# Fitting a nanobody to an acidic helical surface

How does a binder grip a surface where acidic side chains, hydrophobic patches and exposed backbone lie side by side? Carboxylates and backbone groups need partners when they lose their water, while leucines and alanines call for close nonpolar packing. This is the problem posed by our target, a DUF1127 domain-containing protein from Roseobacteraceae.

Target sequence: MSDATFRPARQGGTGLAGMFAGLRARIAARRIYVDTVRELSRLSNRELADLGLHRSAIEAAARDAAYGRV

Starting nanobody: QVQLQESGGGLVQSGGSLRLSCAASRNISSFIVMGWYRQAPGNQRELVASITGSGDTNYVDSVKGRFTISRDIAENTVYLQMNSLNPEDTAVYYCKGLIYPDGGLQLYWGKGTQVTVSS

Predicted complex (target, then binder):
């Protein structure tokens, strides 16, 4: 630790707060993925086709929705 | 929360072309799937074309080779290019989006835009 204790709270802010933000984002994304797969998997093939999806595309679509594609 | 607005419908002669637009109030790559549907009077609403958040497309057989679904992520807009139109394509065209916000899967519809193909 440097002796410049008057530094901005950046030193303290890089640890715990940043870690919680990262964890929340990952938990939220994982929840979106899991719930999307679950809800789409309950649909019949006809219901999926009405949505414009094939059953084989459910996981890829859920992954894109949850984690994004830039 | 999410708004979808169609435009570009109208009257066109048989053999002609028309491009529909669907503007979204949210980043369109975050939709699980977006699609175009149509409903002629007395018929059930039917899927025409769909596009996923990753850009994968799907078409019903009756429009393959004639219609193209595409998107412009910067404009948050999904398009339907309709070529070689015939009177059987006459319908109200709807944009639809499936997305996962807080609380579960949500389905949003636009209000529709009329496409009329004259012989």

Residues are numbered sequentially along each chain, without an antibody numbering scheme. All structures here are predicted, and each substitution's effect is computed from them rather than measured.

At the start, the binder's Val33, Tyr37, Leu47, Ser50 and Lys96 meet the target's stretch from Asp50 to Leu53, where a helix gives way to a loop. The binder's Ile32, Tyr100 and Leu105 rest on the helical stretch from target Ile32 to Leu40, and its Ser54 reaches target Asp64. Each mutant is made from the best design so far and compared with it, and its substitutions carry forward only if it ranks higher.

## 1. Position 54

Problem: What happens with aspartate in place of Ser54, in the binder's CDR2?

Solution: The mutant ranks lower. Serine hydrogen-bonds to target Asp64, whereas the aspartate mutant cannot be placed reliably on the target. Repulsion between neighbouring carboxylates is a plausible cause.

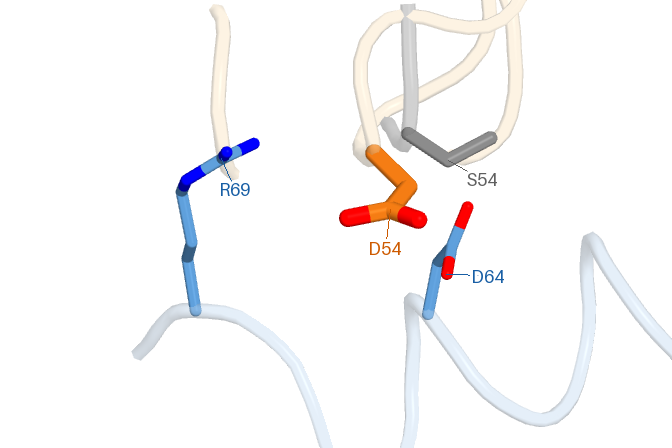
Aspartate in place of Ser54 near target Asp64 and Arg69, with the old side chain gray, the new one orange and target residues blue. These views use one predicted model apiece and draw its polar contacts as dashes; the text goes by what most predictions agree on, which may be fewer bonds.

## 2. Position 52

Problem: How does CDR2 respond to glycine in place of Thr52?

Solution: The modelled interface deteriorates. Threonine only grazes target Leu53, yet without it the binding arrangement becomes uncertain. Its side chain may help to shape the binder's loop.

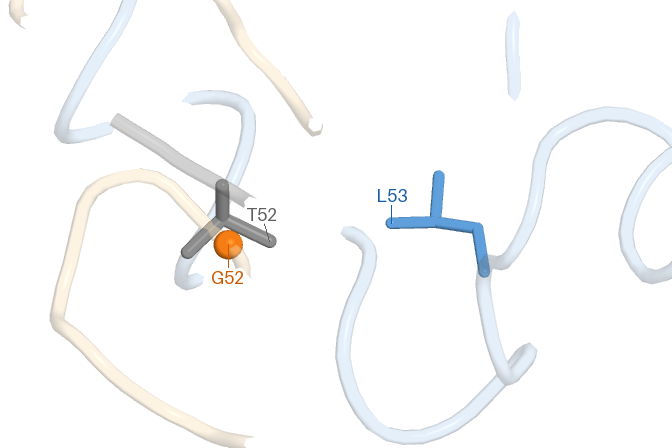
Glycine in place of Thr52, beside target Leu53.

## 3. Positions 33 and 105

Problem: What follows from phenylalanine in place of Val33 in CDR1, together with tryptophan in place of Leu105 in CDR3?

Solution: The pair is expected to reduce affinity. Valine sits against target Leu53, and leucine against target Glu39 and Leu40; with the aromatics, no dependable complex emerges. Crowding is possible at either position.

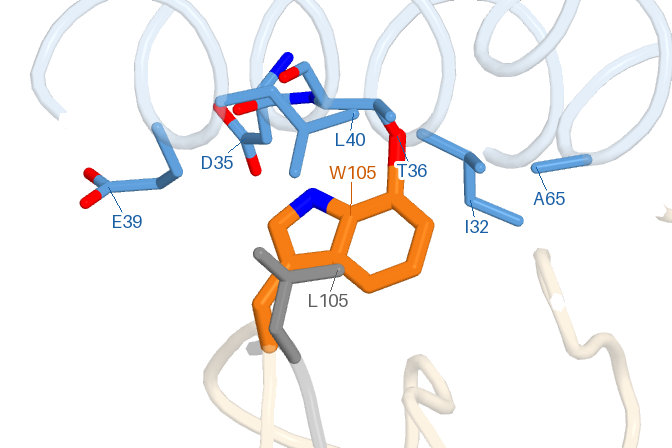
Tryptophan in place of Leu105, with target residues including Thr36, Glu39 and Leu40.

## 4. Position 105

Problem: And tyrosine in place of Leu105, on its own?

Solution: This mutant ranks lower. Leucine's fit against target Glu39 and Leu40 gives way to an unsettled prediction, suggesting that a long polar ring suits this spot less than an aliphatic side chain does.

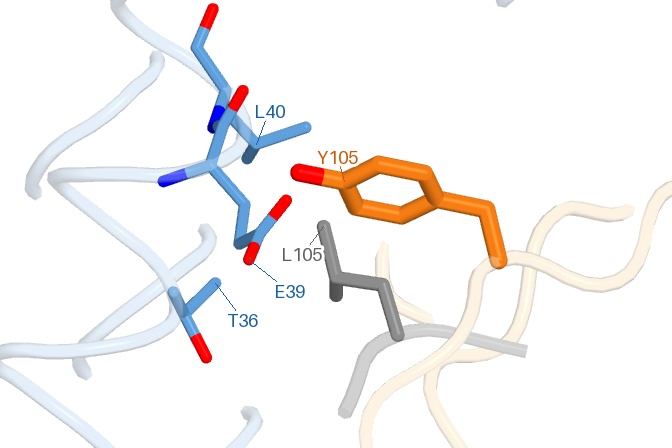
Tyrosine in place of Leu105, beside target Thr36, Glu39 and Leu40.

## 5. Position 54

Problem: What does glycine in place of Ser54 do?

Solution: The modelled interface improves greatly, making this the best design so far. The hydrogen bond to target Asp64 disappears, and glycine merely brushes that residue, so the contacts do not explain the gain. Perhaps glycine relieves crowding or permits a backbone turn that other residues resist.

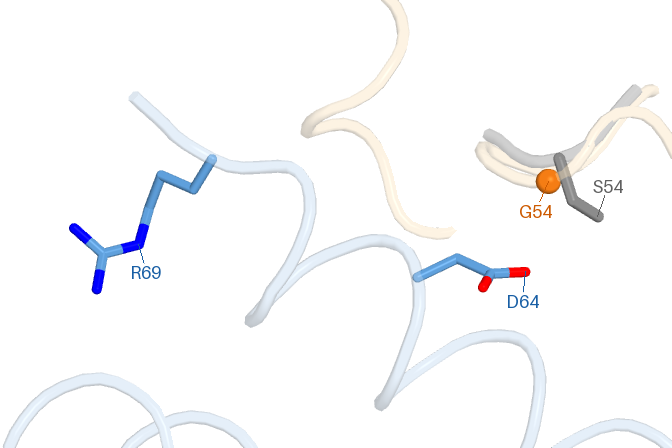
Glycine in place of Ser54, near target Asp64 and Arg69.

## 6. Positions 33 and 100

Problem: What should we expect from tyrosine in place of Val33, with valine in place of Tyr100 in CDR3?

Solution: The mutant ranks far lower. Before, binder Val33 meets target Leu53, while Tyr100 both leans on and hydrogen-bonds to target Asp35; afterward, the docking is unreliable. Valine's side chain cannot make that bond, but either substitution could be responsible.

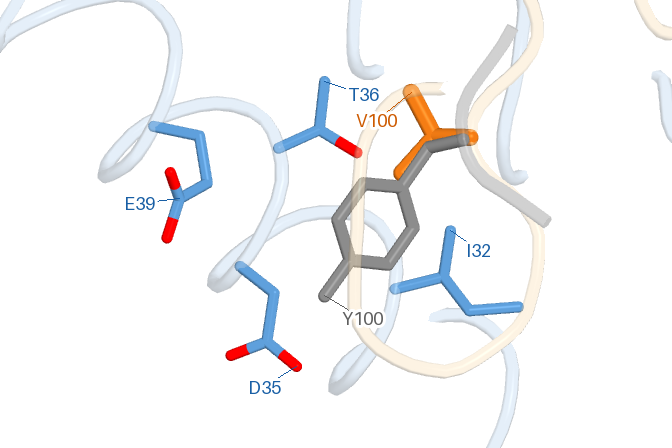
Valine in place of Tyr100, laid onto the earlier design's pose, with target Ile32, Asp35, Thr36 and Glu39.

## 7. Positions 54 and 107

Problem: How does the binder fare with alanine in place of Gly54 and, in CDR3, tryptophan in place of Leu107?

Solution: The modelled interface deteriorates sharply. Glycine skims target Asp64 and leucine rests on target Leu51, but the mutant finds no convincing placement. Both substitutions add bulk, and their effects cannot be separated.

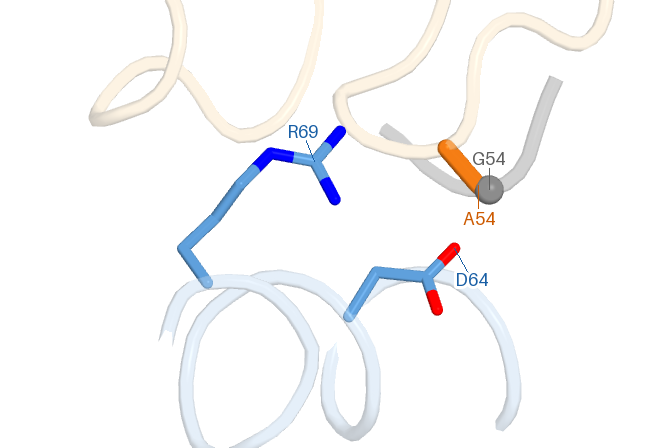
Alanine in place of Gly54, near target Asp64 and Arg69.

## 8. Position 100

Problem: What is the effect of phenylalanine in place of Tyr100?

Solution: It is expected to reduce affinity. The ring still lies on the target helix, against Asp35, Thr36 and Glu39, but the hydrogen bond to Asp35 is gone. Since only the hydroxyl is removed, we can infer that a donor for this carboxylate is valuable.

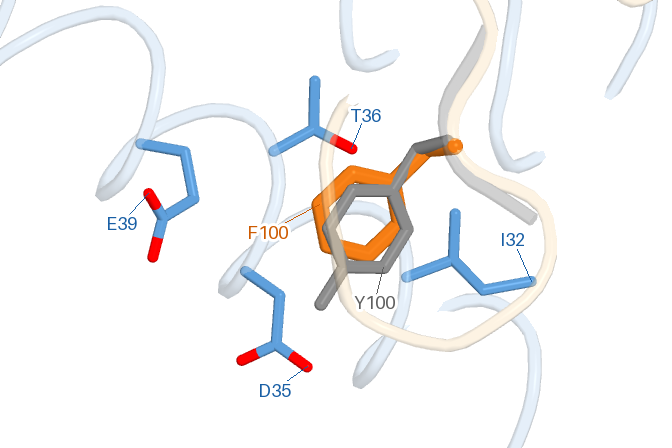
Phenylalanine in place of Tyr100, with target Ile32, Asp35, Thr36 and Glu39.

## 9. Positions 30 and 53

Problem: What comes of asparagine in place of Ser30 in CDR1, plus serine in place of Gly53 in CDR2?

Solution: The mutant ranks higher, and both substitutions are kept. The old residues make only faint contact with target Ala65 and Asp64, respectively; each new one hydrogen-bonds to the backbone of Ala65. Binder Tyr100 also gains packing against target Ile32. Small polar residues suit exposed backbone, although neither substitution can be credited alone.

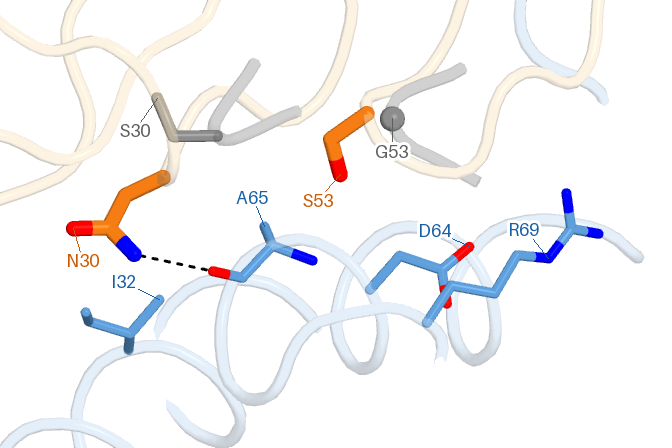
Asparagine in place of Ser30 and serine in place of Gly53, with target Ile32, Asp64, Ala65 and Arg69.

## 10. Positions 53 and 54

Problem: What if CDR2 carries leucine in place of Ser53 and valine in place of Gly54?

Solution: Together they are expected to reduce affinity greatly. Serine bonds to the backbone of target Ala65, and glycine lies lightly against target Asp64 and Arg69; the mutant has no well-defined position. Branched hydrophobic residues may be too large for this polar corner.

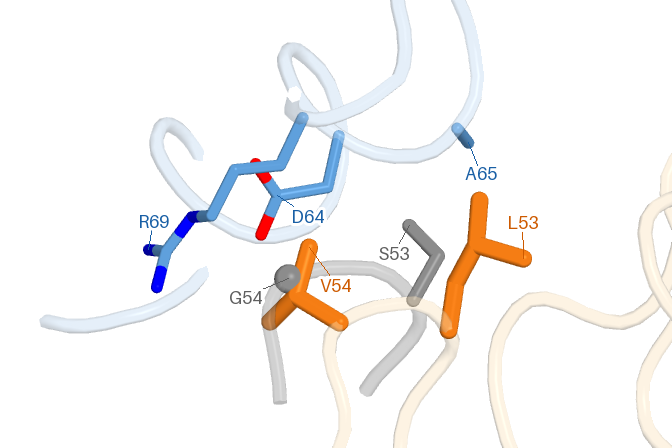
Leucine in place of Ser53 and valine in place of Gly54, with target Asp64, Ala65 and Arg69.

## 11. Position 52

Problem: Where does alanine in place of Thr52 rank?

Solution: It ranks far lower, although both residues just skim target Leu53 and Ala61. Elsewhere, binder Asn30 loses its bond to the backbone of target Ala65, while binder Ser53 gains packing on target Asp64 and Ala65 and binder Lys96 bonds to the backbone of target Leu51. This mixed exchange hardly explains so large a drop. As with glycine here, loss of threonine's support for the loop is a reasonable guess.

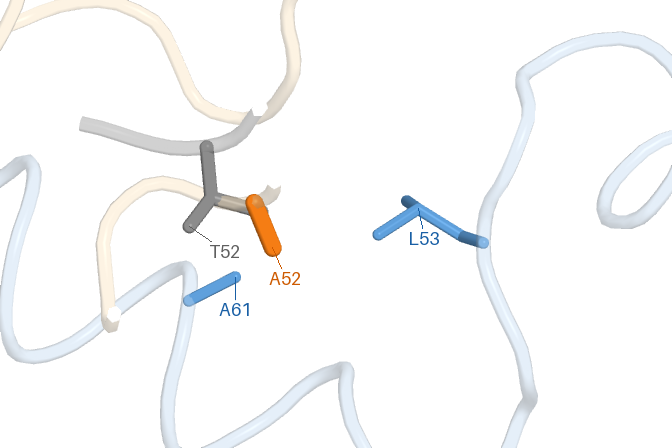
Alanine in place of Thr52, beside target Leu53 and Ala61.

## 12. Position 105

Problem: What about valine in place of Leu105?

Solution: The ranking is essentially unchanged, so leucine stays. Both side chains lie against target Thr36 and Glu39, suggesting that a smaller aliphatic group suffices. Binder Val33 gains contact with target Leu51, and packing on target Gly52 passes from binder Ser50 to Asn58.

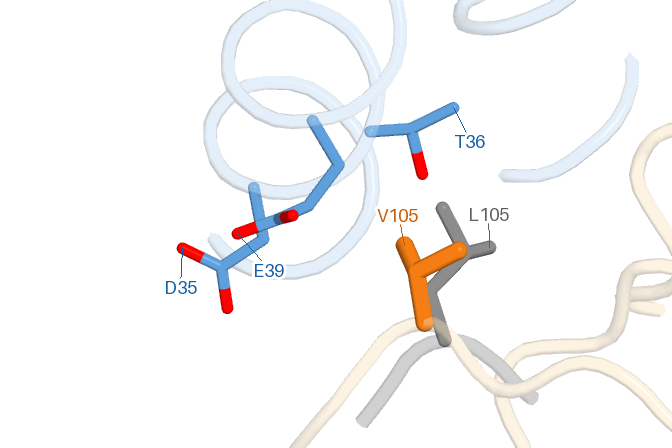
Valine in place of Leu105, with target Asp35, Thr36 and Glu39.

## 13. Position 50

Problem: How does phenylalanine in place of Ser50, in CDR2, affect the complex?

Solution: The modelled interface deteriorates severely. Serine nestles against target Gly52 and hydrogen-bonds to its backbone; phenylalanine yields no trustworthy arrangement. The ring has no hydroxyl to offer and probably lacks room so near the target's main chain.

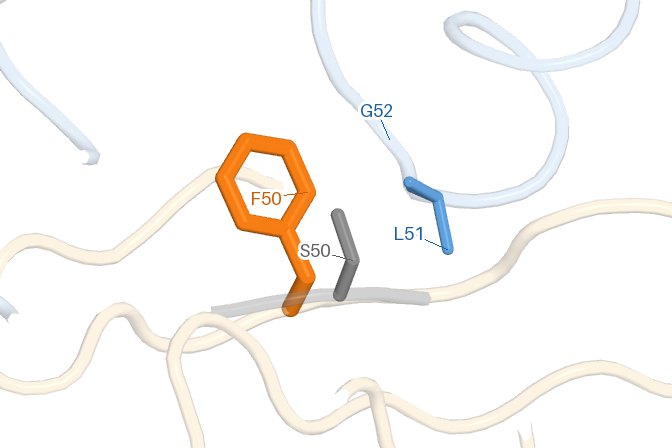
Phenylalanine in place of Ser50, beside target Leu51 and Gly52.

## 14. Position 31

Problem: What happens in CDR1 with isoleucine in place of Phe31?

Solution: The mutant ranks lower. Either residue scarcely reaches target Ala65, but binder Ser53 trades its bond to that residue's backbone for packing on target Asp64. The effect may therefore be indirect, passed from CDR1 to CDR2.

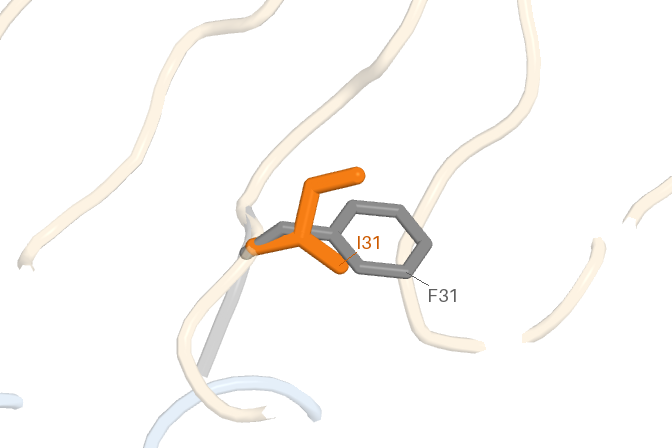
Isoleucine in place of Phe31, with no target residue close enough to be drawn.

## 15. Position 33

Problem: What does threonine in place of Val33 bring?

Solution: It is expected to reduce affinity greatly. Valine presses against target Leu53, whereas the mutant cannot be docked with confidence. Threonine has nearly the same shape, with a hydroxyl replacing a methyl, so the likely cost is polarity at a hydrophobic contact.

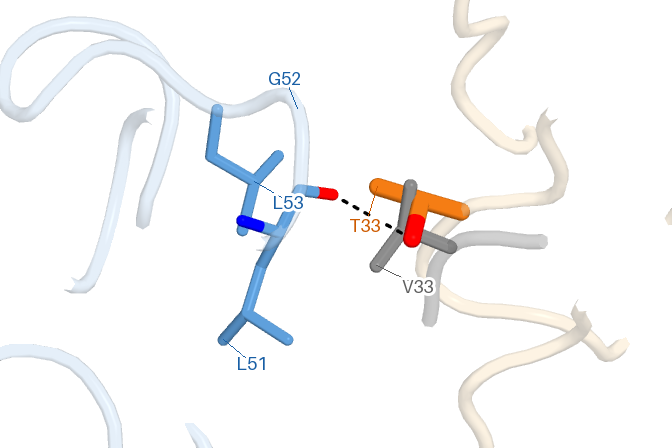
Threonine in place of Val33, with target Leu51, Gly52 and Leu53.

## 16. Position 101

Problem: How does glutamate in place of Pro101, in CDR3, compare?

Solution: The modelled interface improves, and glutamate is kept. Neither residue contacts the target consistently. Elsewhere, binder Leu47 settles against target Gly52, and binder Ser53 gains a hydrogen bond to the backbone of target Ala61 and packing on Asp64. Removing proline's backbone constraint may let the binder seat differently.

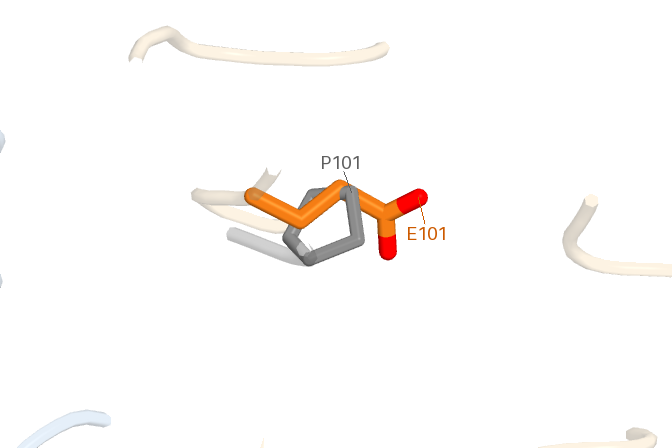
Glutamate in place of Pro101, with no target residue near enough to be drawn.

## 17. Position 107

Problem: What results from threonine in place of Leu107?

Solution: The mutant ranks about level, and leucine remains. Its marginal contact with target Leu51 is lost, while binder Leu98 gains packing there, perhaps in compensation.

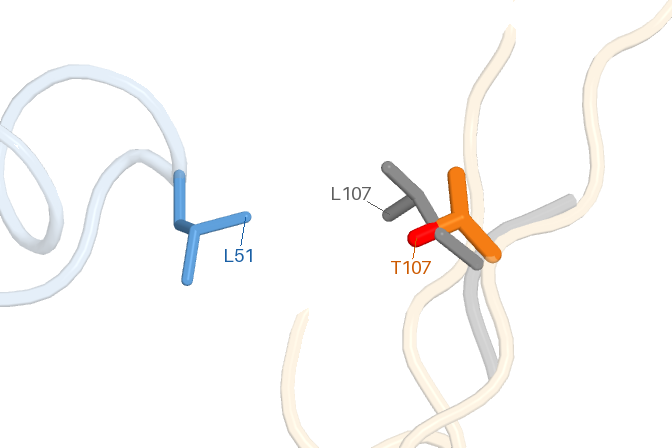
Threonine in place of Leu107, near target Leu51.

## What this target wants

The best design overall is mutant 16, which ranks far higher than the start. It carries asparagine in place of Ser30, serine in place of Gly53, glycine in place of Ser54 and glutamate in place of Pro101, and its interface is predicted with confidence.

Final sequence: QVQLQESGGGLVQSGGSLRLSCAASRNISNFIVMGWYRQAPGNQRELVASITSGGDTNYVDSVKGRFTISRDIAENTVYLQMNSLNPEDTAVYYCKGLIYEDGGLQLYWGKGTQVTVSS

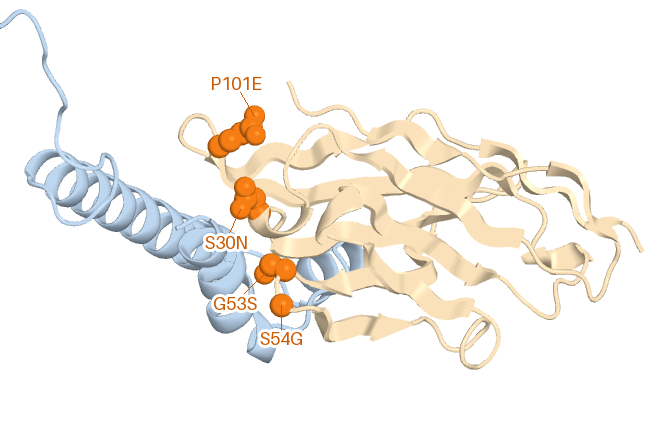
The whole final complex, with the target pale blue, the binder pale orange and side chains that differ from the start as orange spheres.

Around the target's loop, the predictions favor a compact, nonpolar Val33 against target Leu53 and a small, hydrogen-bonding Ser50 at target Gly52, accompanied by the binder's framework residues Tyr37 and Leu47. Along the helix, where binder Ile32 meets target Thr36, they favor Tyr100 with its hydroxyl for target Asp35, and leucine or valine at binder position 105.

Near target Asp64, they favor glycine at binder position 54 and the polar pair Asn30 and Ser53. In the final model, Asn30 rests against target Arg69, while Ser53 bonds to the backbone of target Ala61 and Ala65. The binder's Thr52, Phe31 and Glu101 are also preferred to the alternatives tried, despite little or no direct contact.

The predictions argue against aromatic rings at binder positions 50 and 105, polarity at 33 and a trimmed side chain at 52. Extra bulk at 33, 53 and 54 also looks unfavorable, though that evidence comes mostly from paired substitutions.